Mutating a nanobody against a Chloroflexota dioxygenase ferredoxin subunit

The target is the bifunctional 3-phenylpropionate/cinnamic acid dioxygenase ferredoxin subunit from Chloroflexota.

Target sequence: MYQKIGHLNDFKNNQIVTYFYDDREILTVKIQDEIFAVDNICSHAEEQLCEGAVIENEIECPRHGARFNLKTGEATEGPALLPIDTFNIKMSDNGDILIES

Starting nanobody, numbered sequentially: QVQLQESGGGLVQAGGSLRLSCAASGTGISVYRMGWYRQAPGKERELVASIFLRGRIRYADSVKGRFTISRDNAKNTVYLQMNSLKPEDTAVYYCAVSAAIGSPYAPLQHYWGQGTQVTVSS

Structure prediction before any mutation:
């Protein structure tokens, strides 16, 4: 089941956008024609990943340089050891961004 | 567009208690995540506690069992009850809020309070 959380126009000036869904803060990152969705809260330091940097297919936490793969959620560069949650995203024909519950 | 009103800090003896509050206001806001981070001199900022709109809660390991976070959704206000305070809890506590403006489907914006000093004497 998919529910609307946002729109492609939200990325007009930003590669990274965050949304609220299911009592969570969802970090969405647009890379070319794909959108990836992960938990916005870094598993290591509880920092907000939306203030970090996108490096290829990874998100880097702004405080300690931990990196996570945006597709899998796995920690790829320390100090983080635990993965972050990922979410399935699709885009509708009218530009709606939908998240799978 | 979002104003944060912080209160409740101060000086307290070890073993004592303090209650922090932070109220978010603004036209057309939908407040989702609320909580506190703290920063002691010479240390990096760290999460203390956060609470989402429907009650999902996170605590730092160092405060579990001593601190309790709660929120009043009608007032967009979050509270941190800090019990059994230790000198190590001495820090500036910053309210942190995420909110959508104008529409609940709008992207979240993130806001920080000016900070409230908590000093725990031994």
């Amino acid at each position: 089941m998919y529910q609307k959380i946002g729109h492609l126009n939200d990325f007009k000036n930003n590669q990274i956008v965050t949304y609220f869904y299911d009592d969570r803060e969802i970090l969405t990152v647009k890379i070319q024609d794909e959108i990836f969705a992960v938990d916005n809260i870094c598993s290591h330091a509880e920092e907000q990943l939306c203030e970090g940097a996108v490096i290829e297919n990874e998100i880097e936490c702004p405080r300690h340089g931990a990196r996570f793969n945006l597709k899998t959620g796995e920690a790829t560069e320390g100090p983080a050891l635990l993965p972050i949650d990922t979410f399935n995203i699709k885009m509708s024909d009218n530009g709606d961004i939908l998240i799978e519950s | 567009q979002v104003q944060l009103q912080e209160s409740g800090g101060g000086l307290v003896q070890a073993g004592g208690s303090l209650r922090l509050s932070c109220a978010a206001s603004g036209t057309g806001i939908s407040v989702y995540r609320m909580g506190w981070y703290r920063q002691a001199p010479g240390k990096e900022r760290e999460l203390v506690a956060s609470i989402f709109l429907r009650g999902r809660i996170r605590y730092a390991d160092s405060v579990k069992g001593r601190f309790t976070i709660s929120r009043d959704n009608a007032k967009n206000t979050v509270y941190l009850q800090m019990n059994s305070l230790k000198p190590e809890d001495t820090a500036v506590y910053y309210c942190a809020v995420s909110a959508a403006i104008g529409s609940p489907y709008a992207p979240l914006q993130h806001y920080w309070g000016q900070g409230t000093q908590v000093t725990v004497s031994s």

Every structure and binding outcome here comes from prediction, and none has been measured.

1. Q: Would one expect Y32V+Y105V to bind less well than its parent, the starting nanobody? A: No, comparable binding is expected, and the parent stays. In CDR1, Val32 meets the target's Phe20 as tyrosine does. In CDR3, Val105 gives up tyrosine's packing against target Lys4 and Ile5, only grazing Ile5 and Tyr19. Neither ring seems essential.

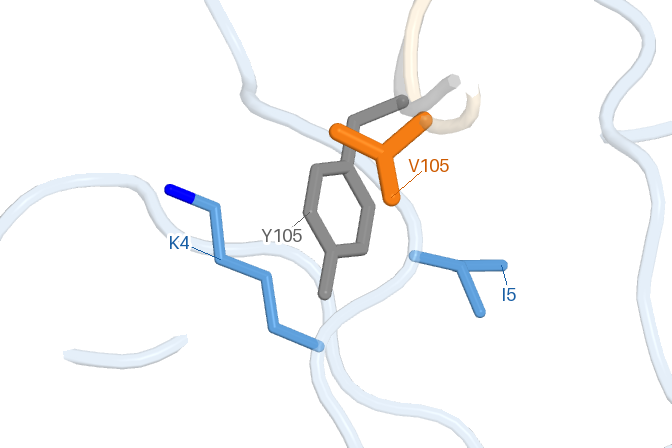
Y105V beside target Lys4 and Ile5, with the old side chain gray, the new one orange and target residues blue. These views use one predicted model apiece and draw its polar contacts as dashes; some don't hold up in repeat predictions, and the text doesn't count them.

2. Q: Which way does predicted affinity move with R54K+R58Y? A: Upward, making this variant the parent. Both mutations lie in CDR2. Lys54 keeps arginine's packing and backbone hydrogen bond with target Asp23. Tyr58 trades a salt bridge to target Glu46 for packing against Glu46 and Ile41. That nonpolar contact may explain the gain, though neither mutation is tested alone.

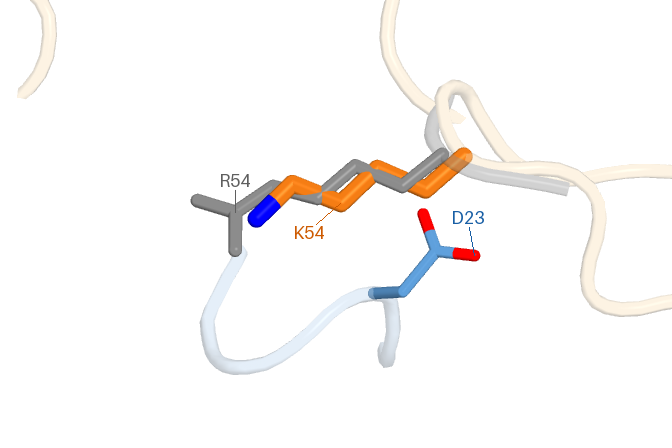
R54K beside target Asp23.

3. Q: Rank Y32F+L108F against the parent: which is predicted to bind more strongly? A: The parent. Phe32 still meets target Phe20. In CDR3, Phe108 keeps leucine's contacts with target Thr18, Tyr19, Phe20 and Glu25, adding another backbone hydrogen bond to Thr18. Despite gains elsewhere, the binder's Phe52 loses target Phe20 and Arg24, and its Gly55 loses Asp23, so the cost may lie in CDR2.

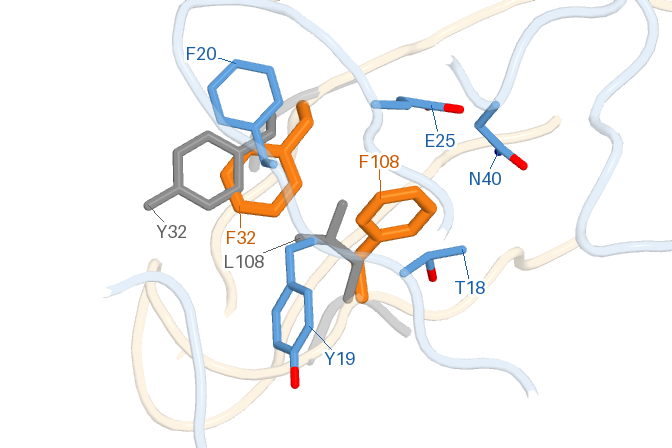
L108F and Y32F with target Thr18, Tyr19, Phe20 and Glu25.

4. Q: How does Y59F+S98T fare against the parent in the model? A: It fares worse. In CDR2, Phe59 loses tyrosine's faint contact with target Glu46. In CDR3, Thr98 keeps serine's hydrogen bond to target Glu25 and adds packing. Its extra methyl may displace neighbours, since binder Pro107 loses target Tyr19 and binder His110 loses its bond to Glu25.

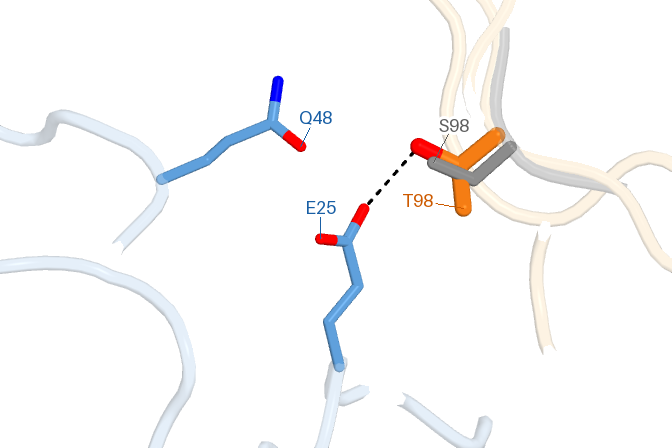
S98T beside target Glu25 and Gln48.

5. Q: Is predicted binding worse or better with F52Y+P107E? A: Far worse. In CDR2, Tyr52 retains target Asp23 and Arg24 but loses Phe20 and Glu25. In CDR3, Glu107 still touches target Val17 and Tyr19, but puts a negative charge near Asp10, where proline packs. Repulsion is a plausible contributor.

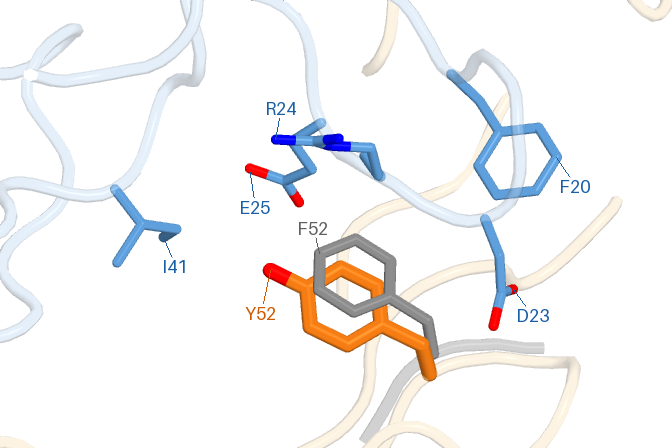
F52Y with target Phe20, Asp23, Arg24 and Glu25.

6. Q: Does Y32N+S98H+Y105P improve predicted binding? A: No, it makes it far worse, and the variant cannot be placed reliably. In the parent, Tyr32 meets target Phe20, Ser98 bonds to Glu25, and Tyr105 lies against Lys4 and Ile5. Since valines are tolerated at 32 and 105, crowding by histidine or loop distortion by proline seems likelier than simple loss of the rings.

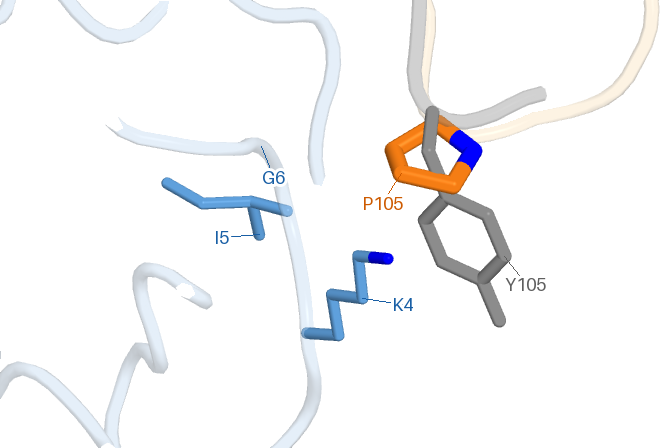
Y105P beside target Lys4, Ile5 and Gly6.

7. Q: Would one expect Y32F+R56Y to bind less well than the parent? A: Yes, weaker binding is expected. Phe32 stays against target Phe20. In CDR2, Tyr56 escapes arginine's like-charge encounter with target Arg24 and keeps a backbone bond to Asp23, but loses the Arg24 packing and another bond to Asp23's backbone. Binder Gly55 also releases Asp23, suggesting a looser loop.

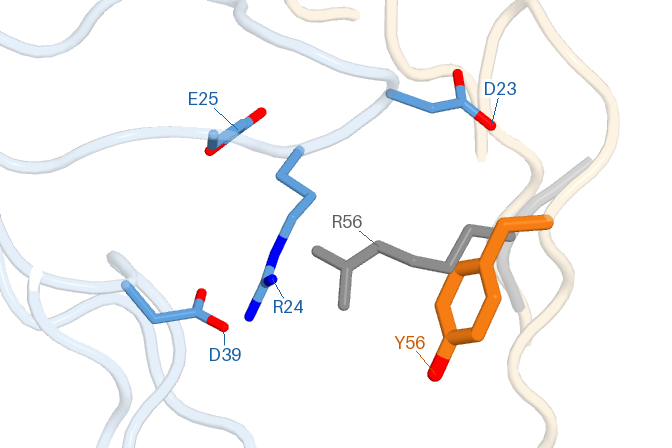
R56Y beside target Asp23 and Arg24.

8. Q: Which way does predicted affinity move with Y32L+L108Y? A: Sharply downward, with no dependable complex to inspect. The parent's Tyr32 and Leu108 both touch target Phe20, and Leu108 also pairs its backbone with the strand at Thr18. A tyrosine hydroxyl may fit poorly there, although Leu32 could contribute.

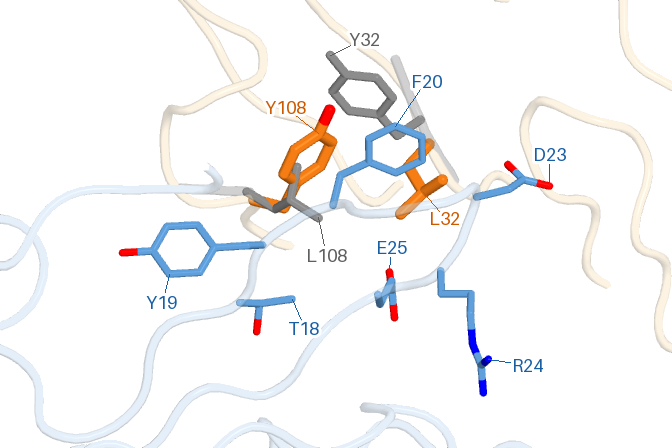
L108Y and Y32L with target Thr18, Tyr19, Phe20 and Glu25.

9. Q: Rank R33T+L108F against the parent: which is predicted to bind more strongly? A: The parent, by far. The variant finds no convincing orientation. In CDR1, the parent's Arg33 touches and hydrogen-bonds to target Gln48, which short threonine probably cannot reach. Phe108 permits a complex in variant 3, so suspicion falls on Thr33.

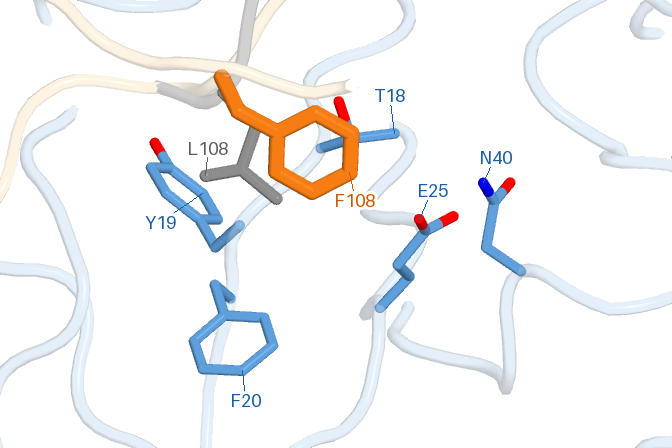
L108F with target Thr18, Tyr19, Phe20 and Glu25.

10. Q: How does L108F+H110Y fare against the parent in the model? A: It fares far better and becomes the parent. Phe108 again adds a backbone bond to target Thr18. In CDR3, Tyr110 keeps histidine's bond and packing with target Glu25, leaving Thr18 for Gln48 and Cys50. Binder Arg33 gains target Glu25, Ile41 and the Glu46 backbone, while binder Phe52 loses Phe20, Asp23 and Arg24. Because L108F also appears in weaker variants, the benefit probably comes from Tyr110's longer reach or from the pairing.

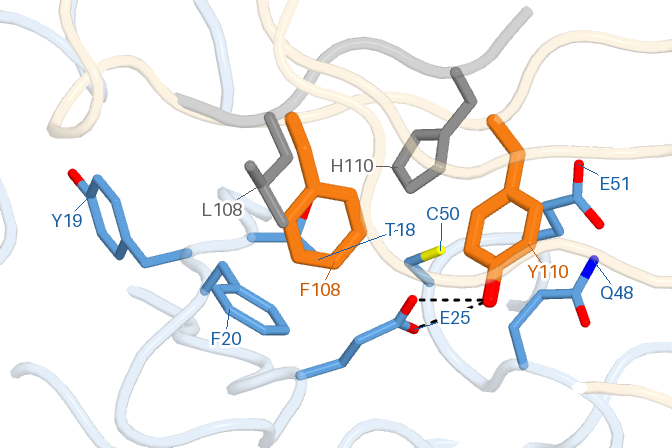
L108F and H110Y with target Thr18, Phe20, Glu25, Gln48 and Cys50.

11. Q: Is predicted binding worse or better with Y58S+F108V? A: Far worse. Ser58 replaces ring packing against target Glu46 with a hydrogen bond. Val108 keeps the backbone pairing with target Thr18 but loses the extra bond and the Glu25 contact. Binder Tyr110 also loses target Cys50. The smaller side chains probably leave the interface underfilled.

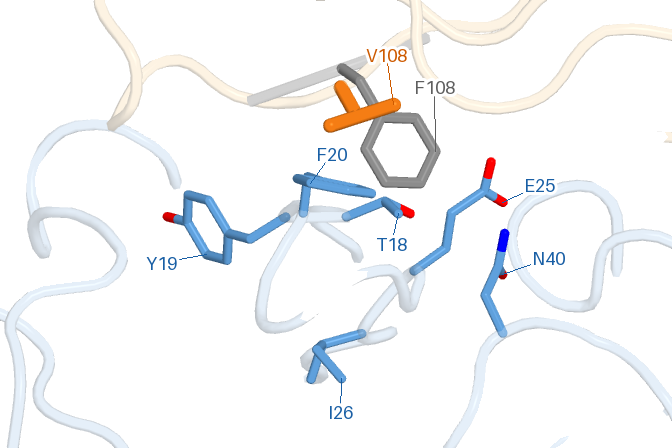
F108V with target Thr18, Tyr19, Phe20 and Glu25.

12. Q: Does S50D+Y110P improve predicted binding? A: No, it makes it far worse, leaving the placement uncertain. In CDR2, the parent's Ser50 brushes target Glu46, which could repel aspartate. Proline at 110 lacks the ring and hydroxyl with which tyrosine can reach target Glu25, Gln48 and Cys50.

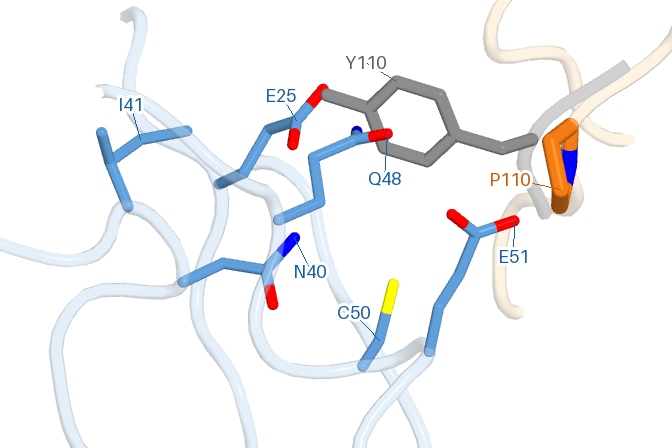
Y110P with target Glu25, Gln48 and Cys50.

13. Q: Would one expect Y32R+R33K+P107R to bind less well than the parent? A: Yes, much weaker binding is expected, and no trustworthy complex emerges. The new arginines put charges where the parent touches target Phe20, Val17 and Tyr19. Lys33 stays positive but may not reproduce arginine's bonds to target Gln48 and the Glu46 backbone. Any of these could be responsible.

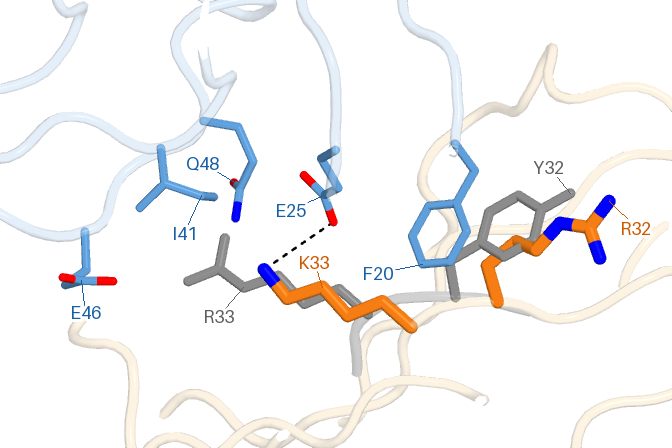
R33K and Y32R with target Phe20, Glu25, Glu46 and Gln48.

14. Q: Which way does predicted affinity move with Y105E+F108Y? A: Steeply downward, with no reliable docking. Glu105 replaces a ring lying against target Lys4 and Ile5, while Tyr108 adds a hydroxyl where phenylalanine meets Phe20 and Glu25. This echoes variant 8, suggesting that the hydroxyl is unwelcome, though neither variant isolates it.

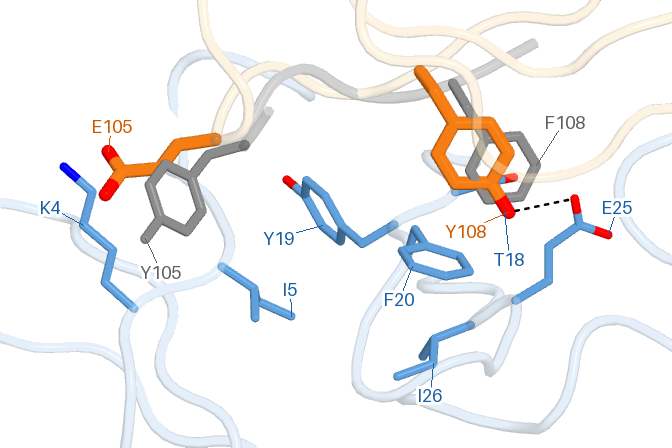
F108Y and Y105E with target Lys4, Ile5, Phe20 and Glu25.

15. Q: Rank R56Y+Y58H+S98N against the parent: which is predicted to bind more strongly? A: The parent, by a wide margin. The variant's position is unresolved. In this parent, Arg56 forms a salt bridge with target Glu46, which tyrosine cannot make. The other mutations may disturb Tyr58's packing against Glu46 and Ser98's bond to target Glu25.

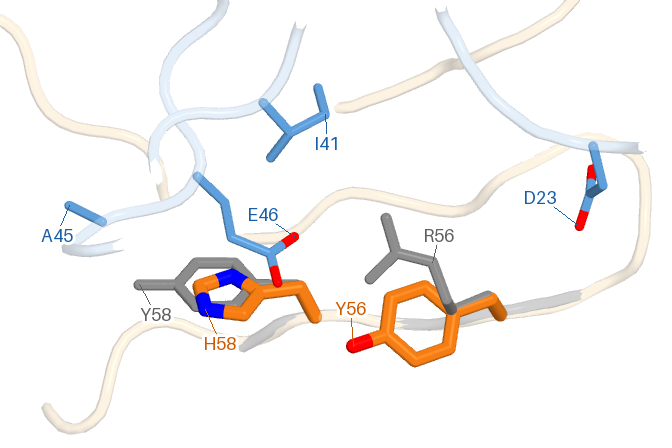
Y58H and R56Y, laid onto the parent's pose, with target Asp23, Ile41 and Glu46.

16. Q: How does Y32F+K54G+A100S fare against the parent in the model? A: It fares better and is carried forward. Phe32 still meets target Phe20. Gly54 keeps the backbone bond to target Asp23 without lysine's packing. CDR3 position 100 makes no lasting contact as alanine or serine, and binder Tyr105 leaves target Lys4 and Ile5. These contacts do not explain the gain.

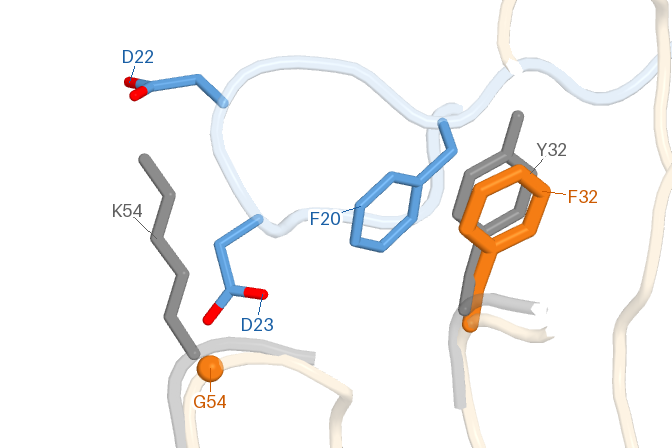
K54G and Y32F with target Phe20, Asp22 and Asp23.

The best design is variant 16, which carries Y32F+R54G+R58Y+A100S+L108F+H110Y. It has a confidently modelled interface and is predicted to bind far better than the start.

Final sequence: QVQLQESGGGLVQAGGSLRLSCAASGTGISVFRMGWYRQAPGKERELVASIFLGGRIYYADSVKGRFTISRDNAKNTVYLQMNSLKPEDTAVYYCAVSASIGSPYAPFQYYWGQGTQVTVSS

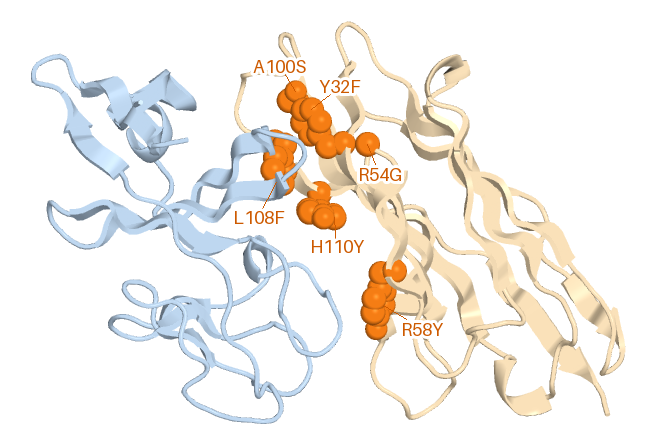
The final complex, target pale blue and binder pale orange, with side chains that differ from the start as orange spheres.

The predictions favor a binder whose CDR3 covers the target's Thr18 to Phe20 strand and Glu25. That means phenylalanine at 108 together with tyrosine at 110, a small serine at 98 to bond with Glu25, and proline at 107 against Val17 and Tyr19. Elsewhere they favor arginine at 33 to reach target Gln48 and the Glu46 backbone, phenylalanine at 52 against Glu25 and Ile41, and tyrosine at 58 against Glu46. Binder Phe32 meets target Phe20, framework Arg45 pairs with target Glu47, and position 54 appears to need only its backbone to hold Asp23.

Although mutations are always tested in combination, the predictions argue against tyrosine at 56 or 108, charge at 107, larger residues at 98, replacing Arg33, shrinking the side chains at 58, 108 or 110, and placing acids near the target's Asp10 or Glu46.